# Questions at the Histidine Face of an Hpt Domain

A histidine sits in the middle of this binding site. The target is an Hpt domain-containing protein from *Desulfobacca acetoxidans*, and in Hpt domains generally a conserved histidine carries the phosphoryl group in signalling relays.

Target sequence: MDIEAMARELGLERDEFLEILALFLEAGWQDLTALETEFRRGAFEAAAAAAHSLKGAALNLGLQDIASQARQLEQAAKNASLEGVAGRLTSLGEQLRHLGRLAEIQQST

Binder starting design, 68 residues: PPSPGERSRIVMSRAFELAMRRREEEEGLVEEVAEARRVFGEALEEAEEADTMEADDALQAVFDRFVR

Folding the sequences together gives this model.
């Protein structure tokens, strides 16, 4: 994942993109926490809303893999299905952590 | 705490404003940016009031129209 390439696709300076990425990570961790909680509780309408939010935010930054996983979680919630959900939540957590690491390194340079 | 829709709209709104600032400053698209800000602002207000996935999808379409 290349921060400069992502910024360039949006026509932004690197620092401008990093600002949006920080906002995305804050929102994304809240959405992931909600997804874990709401799927566990069987609150599928709330889970769908959290997945939809994560998908939209990821699309705005061009984070296609995160957006795709969020879309699948949204569909799972709309179908009241837990199939594949735990694996996707684990993967999203790893991806958000990785992005947070990249953002921290880029800001210290 | 903010709803999921509110969280998504915070990210989208900031991304939109930065993209519009660049178009205005670097491409000289003053009138086009003013129109984009008006259209996005109306869609944002509607999405904030409705707080539904459908309204946020409409807002996303406006974002994609002007930012991409």
């Amino acid at each position: 994942m290349d921060i400069e390439a992502m910024a360039r696709e949006l026509g932004l300076e690197r620092d401008e993109f990093l600002e949006i990425l920080a906002l995305f990570l804050e929102a994304g961790w809240q959405d992931l926490t909600a997804l874990e909680t709401e799927f566990r509780r069987g609150a599928f309408e709330a889970a769908a809303a959290a997945a939809h939010s994560l998908k939209g935010a990821a699309l705005n930054l061009g984070l296609q893999d995160i957006a795709s996983q969020a879309r699948q979680l949204e569909q799972a919630a709309k179908n009241a299905s837990l199939e594949g959900v735990a694996g996707r939540l684990t993967s999203l957590g790893e991806q958000l952590r990785h992005l947070g690491r990249l953002a921290e390194i880029q800001q210290s340079t | 705490p903010p709803s999921p829709g509110e969280r998504s709209r915070i990210v989208m709104s900031r991304a939109f404003e930065l993209a519009m600032r660049r178009r205005e400053e670097e491409e000289g698209l003053v009138e086009e940016v003013a129109e984009a800000r008006r259209v996005f602002g109306e869609a944002l207000e509607e999405a904030e009031e409705a707080d539904t996935m459908e309204a946020d999808d409409a807002l996303q379409a406006v974002f994609d129209r002007f930012v991409r």

In the target, that histidine is H52. Around it lie small residues (A49, A50, S53, G56, A57), a greasy strip (I20, L23, F24) and acidic side chains (E13, E16, E19, D31). The binder covers them with its helix 1 and helix 3.

Structures and binding changes alike come from computation, and no experiment has confirmed them. Each variant is compared with the template, meaning the best design so far, and a substitution is carried forward only if binding is predicted to improve.

## Helix 1 along E16, I20 and D31

Q: What happens when a polar side chain replaces a greasy one in the middle of helix 1, L18→N?

A: The substitution is predicted to be strongly deleterious, so the template keeps L18. The binder's leucine lies against the target's E16, whereas N18 rests on I20. Elsewhere, the binder's I10 gains contact with L23. A likely reason for the loss is that polar asparagine is a poor partner for greasy I20.

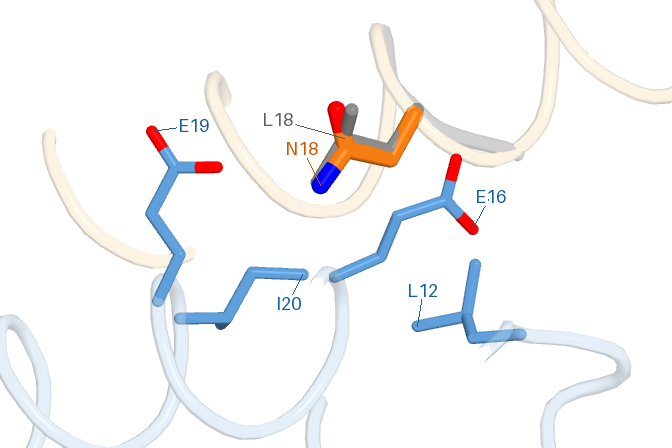
The binder's L18→N substitution beside the target's L12, E16, E19 and I20, with the old side chain gray, the new one orange and target residues blue. Here and below, any dashes link polar atoms that lie close in one sampled model; the text counts only contacts that most of the models share.

Q: One helical turn is roughly three to four residues, so R21 follows L18 closely. What does reversing its charge do, R21→D?

A: This one is predicted to be neutral, and the template is unchanged. R21 forms a salt bridge with the target's E16, while D21 has no lasting contact with the target. The salt bridge perhaps contributes little to predicted binding.

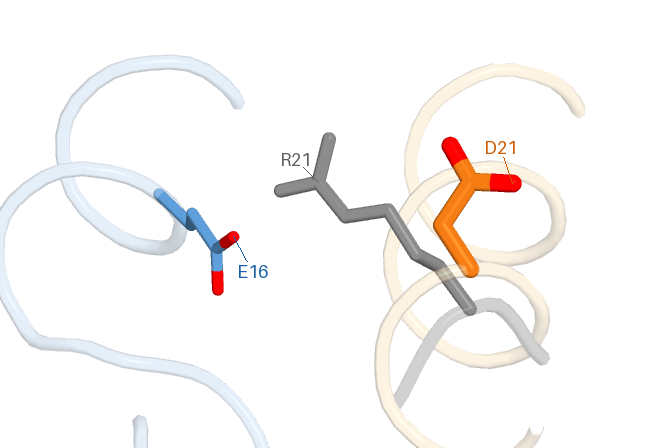
The binder's R21→D substitution near the target's E16.

Q: Near the start of helix 1, how does a shorter, uncharged side chain perform, R7→N?

A: It is predicted to be deleterious, and R7 stays. The arginine packs against the target's A27 and Q30 and forms a salt bridge with D31. N7 still touches A27 and hydrogen-bonds to Q30, but the salt bridge is gone. Losing that charge pairing probably costs more than the new hydrogen bond returns.

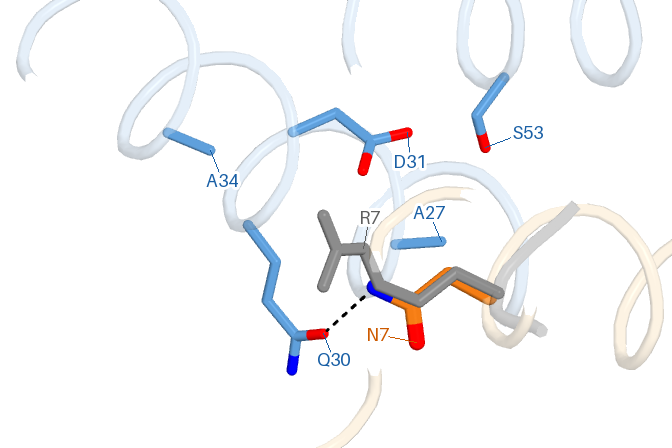
The binder's R7→N substitution with the target's A27, Q30, D31, A34 and S53.

Q: Back at position 18, what if the side chain stays greasy but gets smaller, L18→V?

A: Predicted binding is unaffected: the substitution is neutral and is not carried forward. V18 keeps the leucine's contact with the target's E16 and adds one with I20. Set beside the asparagine variant, this suggests that greasy character matters more here than exact size.

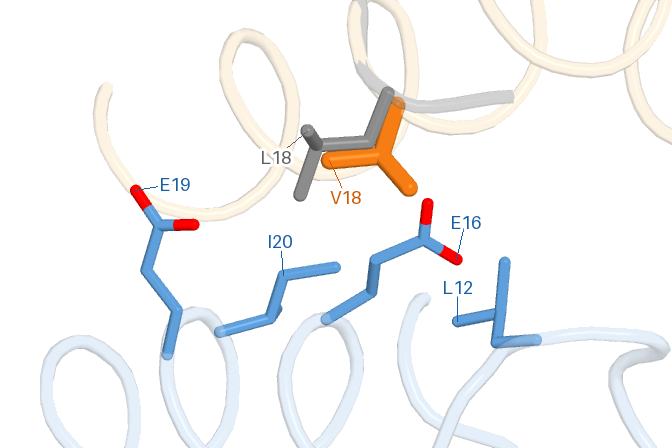
The binder's L18→V substitution with the target's L12, E16, E19 and I20.

Q: Can helix 1 take a longer, negatively charged side chain at A19→E?

A: Apparently so, since the variant is predicted to be neutral; the template still keeps A19. The alanine makes only slight contact with the target's L12, and E19 of the binder makes equally slight contact with L10. Two neighbours change as well: the binder's A15 no longer packs against I20, and R22 loses its hydrogen bond to the backbone of G11. The contacts don't show why these losses go unpunished.

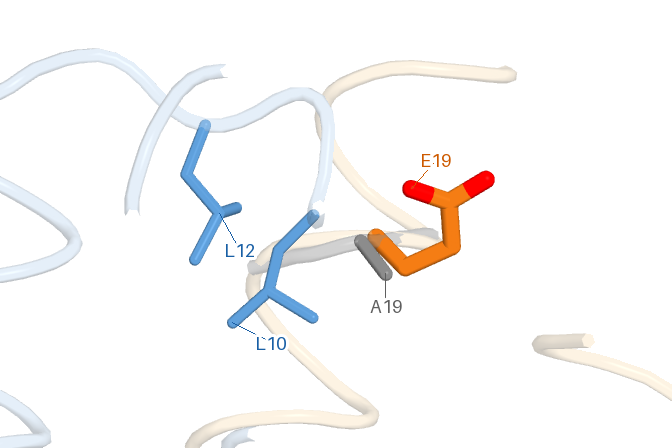
The binder's A19→E substitution near the target's L10 and L12.

Q: What if R21 gives up its charge but stays polar, R21→Q?

A: Again the prediction is neutral, and R21 remains. As with aspartate, the salt bridge to the target's E16 disappears and Q21 finds no stable partner. Two quite different replacements now suggest that this position is tolerant.

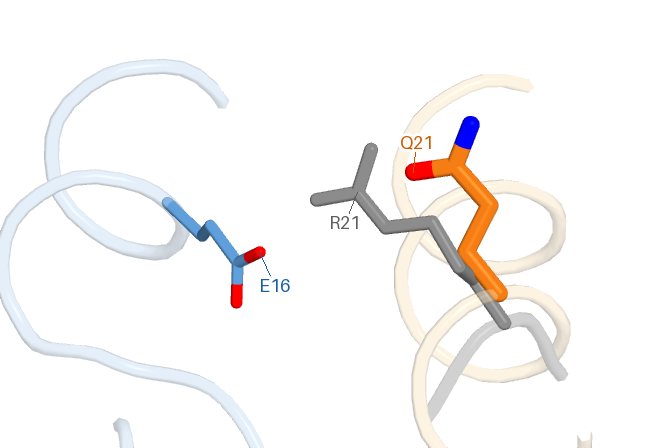
The binder's R21→Q substitution near the target's E16.

Q: What does a negative charge do at a small helix 1 position, A15→D?

A: The substitution is predicted to be strongly deleterious, so A15 stays. The alanine packs against the target's I20. The variant has no reliable predicted pose, so its own contacts can't be described. A plausible reason is that a charged side chain is badly matched to greasy I20.

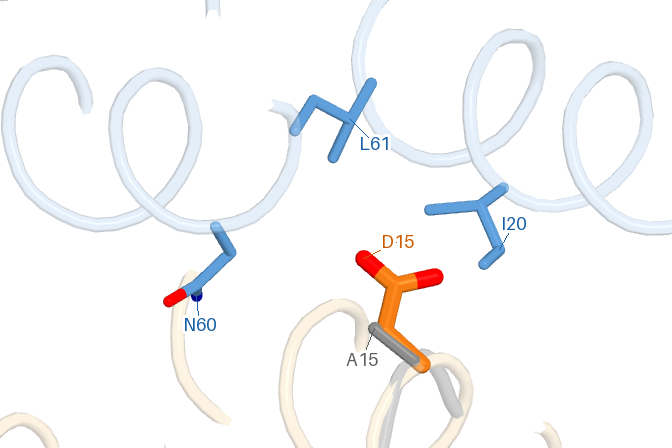
The binder's A15→D substitution, with the variant laid onto the earlier design's pose, and the target's I20, N60 and L61.

## Around H52 and the small residues

Q: On helix 3, what happens when a small acid becomes a large aromatic, D57→W?

A: It is predicted to be strongly deleterious, and the template keeps D57. The aspartate hydrogen-bonds to the target's H52, while W57 only grazes that histidine. The lost hydrogen bond is the likeliest cause visible in the contacts.

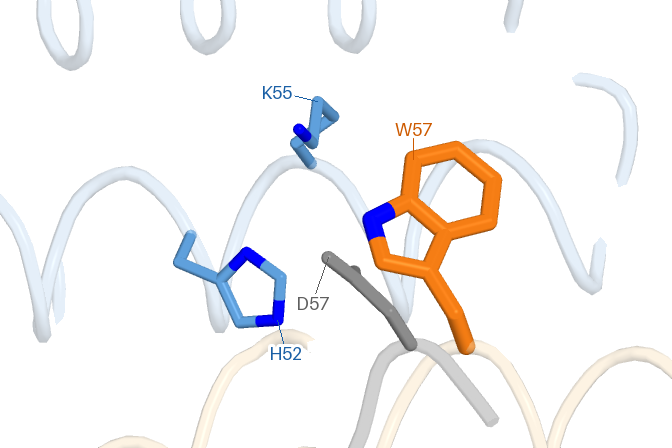
The binder's D57→W substitution with the target's H52 and K55.

Q: At the start of helix 1, what does a long, flexible side chain do, P4→M?

A: This variant, too, is predicted to be strongly deleterious, and P4 stays. Proline packs on the target's A49 and A50, and its backbone hydrogen-bonds to S53. M4 keeps the backbone bond and the A50 contact but loses A49. Elsewhere, the binder's R7 gains a hydrogen bond to Q30, and R68 gains one to the backbone of N60. These contacts alone don't explain so large a drop.

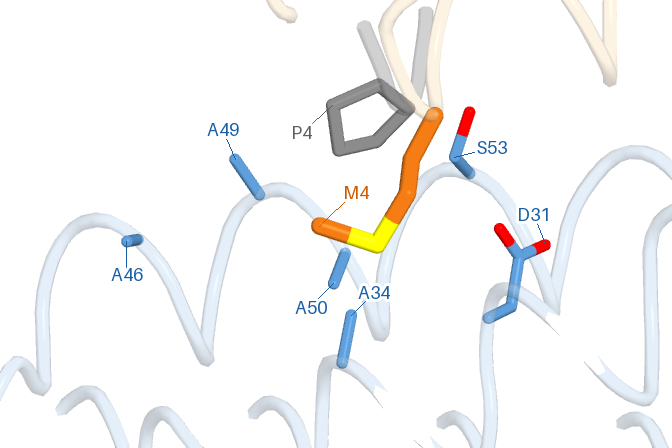
The binder's P4→M substitution with the target's D31, A34, A46, A49, A50 and S53.

Q: What does a large aromatic do in place of a small polar residue, S8→F?

A: The substitution is predicted to be beneficial, and F8 joins the template. Serine touches only the target's S53; phenylalanine also covers G56 and A57. The binder's R68 gains a hydrogen bond to the backbone of N60, while V11 loses contact with A57 and M12 with N60. The broader greasy surface of F8 probably suits these small target residues.

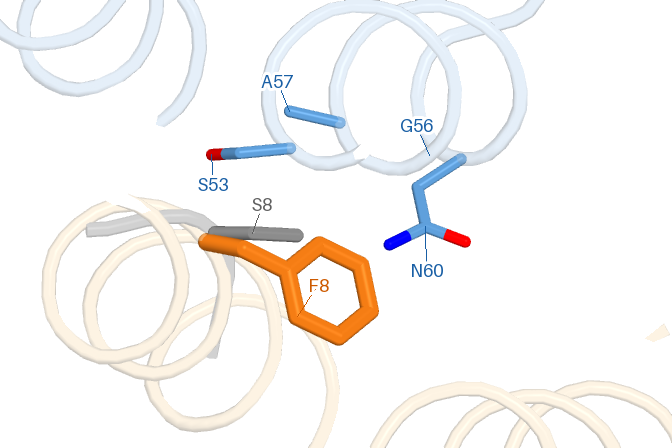
The binder's S8→F substitution with the target's S53, G56, A57 and N60.

## From E19 to the L10 side

Q: What follows from reversing a charge on helix 1, R14→D?

A: A strongly deleterious effect is predicted, and R14 stays. The arginine forms a salt bridge with the target's E19 and packs on L23. D14 still reaches L23 but places a second negative charge near E19, where repulsion is the likely problem. The binder's R21 also loses its salt bridge with E16, though losing that alone was neutral in earlier variants.

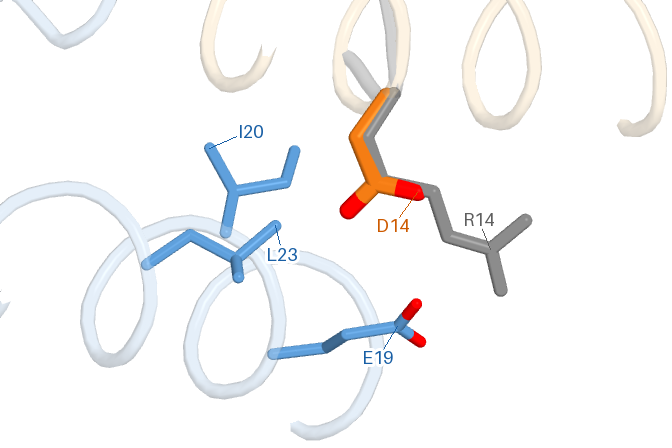
The binder's R14→D substitution with the target's E19, I20 and L23.

Q: On helix 3, how does one aromatic compare with a larger one, F63→W?

A: The change is predicted to be beneficial, and W63 enters the template beside F8. Both side chains pack on the target's L10 and N60, and tryptophan adds a hydrogen bond to N60. The binder's R7 also picks up contact with D31. Tryptophan's larger aromatic surface, with its ability to hydrogen-bond, may account for the gain.

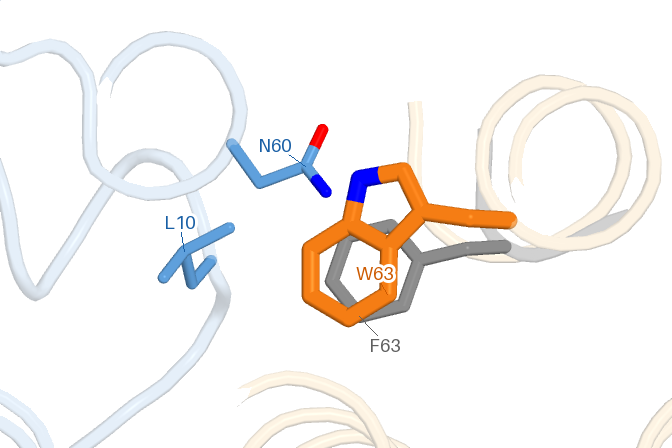
The binder's F63→W substitution with the target's L10 and N60.

Q: Does helix 1 need its positive charge at position 23, R23→M?

A: Seemingly not: the variant is predicted to be neutral, and R23 stays. Arginine only brushes the target's L10, and M23 has no steady contact. Nearby, the binder's V11 gains A57, L18 loses I20, and R22 trades packing on L12 and E13 for G11 and a hydrogen bond to the backbone of L10. This reshuffling may roughly balance out.

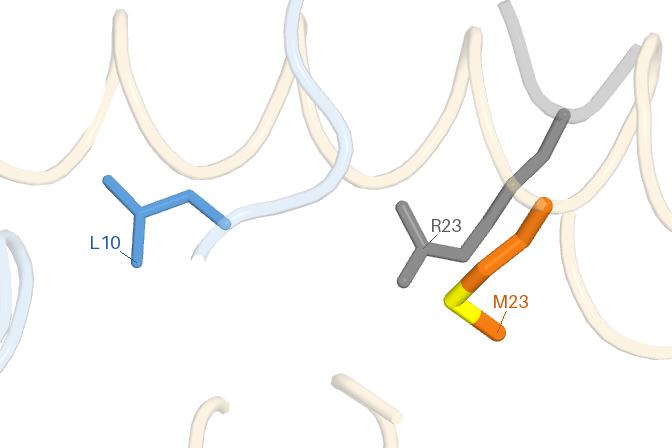
The binder's R23→M substitution near the target's L10.

## The helix 1 start and the H52 edge

Q: At position 4, what does a very small side chain do, P4→A?

A: It is predicted to be neutral, and the template keeps P4. Like methionine, A4 keeps the backbone hydrogen bond to the target's S53 and the packing on A50 while losing A49. Since those contacts match, methionine's extra bulk is a possible reason for its poor result.

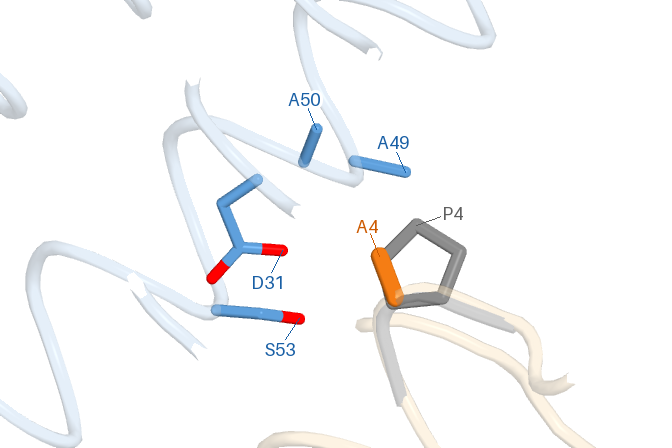
The binder's P4→A substitution with the target's D31, A49, A50 and S53.

Q: On helix 3, what if a greasy side chain becomes acidic, M53→E?

A: The prediction is deleterious, and M53 stays. Both side chains pack on the target's H52. E53 gains a salt bridge with K78 but also sits near the like-charged E74. Elsewhere, the binder's R7 loses its packing on D31 and W63 its hydrogen bond to N60. Repulsion from E74 may outweigh the attraction to K78.

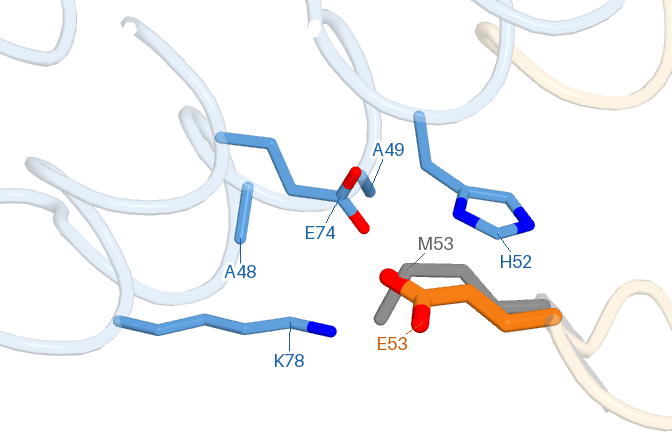
The binder's M53→E substitution with the target's A48, A49, H52, E74 and K78.

## Helix 3 across L59, N60 and G56

Q: What does a greasy aromatic do in place of an acid, D64→F?

A: It is predicted to be beneficial, and F64 joins F8 and W63 in the template. D64 has no steady contact with the target, whereas F64 packs on L59, a sensible greasy pairing. The binder's V11 regains A57, and Q60 gains a hydrogen bond to the backbone of G56. W63 loses its hydrogen bond to N60, so that bond is evidently not essential to the predicted gain.

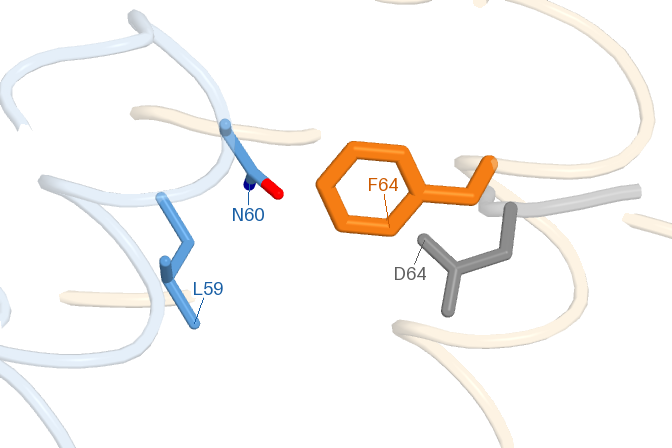
The binder's D64→F substitution with the target's L59 and N60.

Q: How does a polar, non-aromatic side chain fare at position 63, W63→Q?

A: The substitution is predicted to be deleterious, and W63 stays. Tryptophan packs on the target's L10 and N60; Q63 loses L10 and makes only faint contact with N60. The binder's M12, R14 and R22 gain some packing, while V11 loses F24 and A57, and R22 loses E13. The missing aromatic surface is the likely cause.

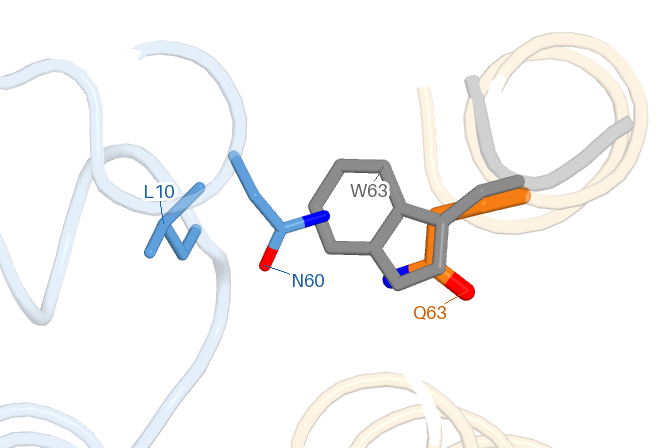
The binder's W63→Q substitution with the target's L10 and N60.

Q: And what if a neutral side chain on helix 3 becomes positively charged, Q60→K?

A: A strongly deleterious effect is predicted, so Q60 stays. Glutamine hydrogen-bonds to the target's N60 and to the backbone of G56. K60 still packs on both residues but makes neither bond, which probably explains much of the drop. The binder's V11 also loses A57, R21 its salt bridge with E16, and R22 its packing on E16.

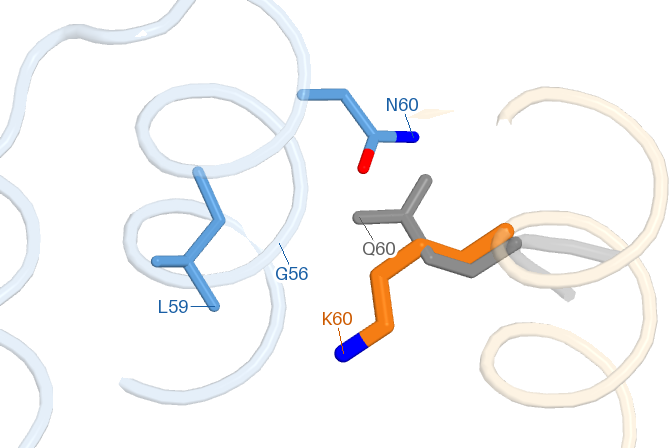
The binder's Q60→K substitution with the target's G56, L59 and N60.

The best design therefore carries S8→F, F63→W and D64→F, and it is predicted to bind far better than the starting design.

Final binder sequence: PPSPGERFRIVMSRAFELAMRRREEEEGLVEEVAEARRVFGEALEEAEEADTMEADDALQAVWFRFVR

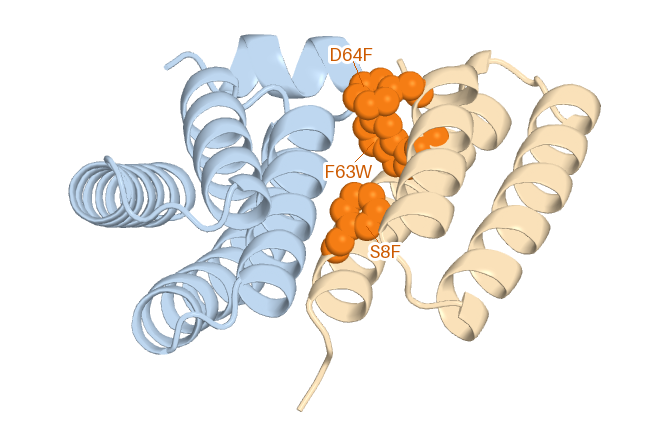
The whole final complex, with the target pale blue, the binder pale orange and the side chains that differ from the start as orange spheres.

## What this target wants from a binder

The predictions favor aromatic side chains at three binder positions: F8 over the target's S53, G56 and A57, W63 against L10 and N60, and F64 on L59. Between them, Q60 is best kept as a neutral hydrogen-bonding residue, and D57 as a small acid that can bond to H52.

Along helix 1, the predictions favor arginine at positions 7 and 14, facing the target's D31 and E19. Not every salt bridge counts equally, though: R21 pairs with E16, yet two replacements there are neutral. Position 18 should stay greasy, with leucine or valine both acceptable, and position 15 is best left as alanine beside I20. Position 4 accepts proline or alanine.

What to avoid is acid at positions 14, 15 and 53, polar side chains at 18 and 63, methionine at 4, tryptophan at 57 and lysine at 60. Most of these rest on a single variant, often with contacts shifting elsewhere, so they are predictions to test rather than settled rules.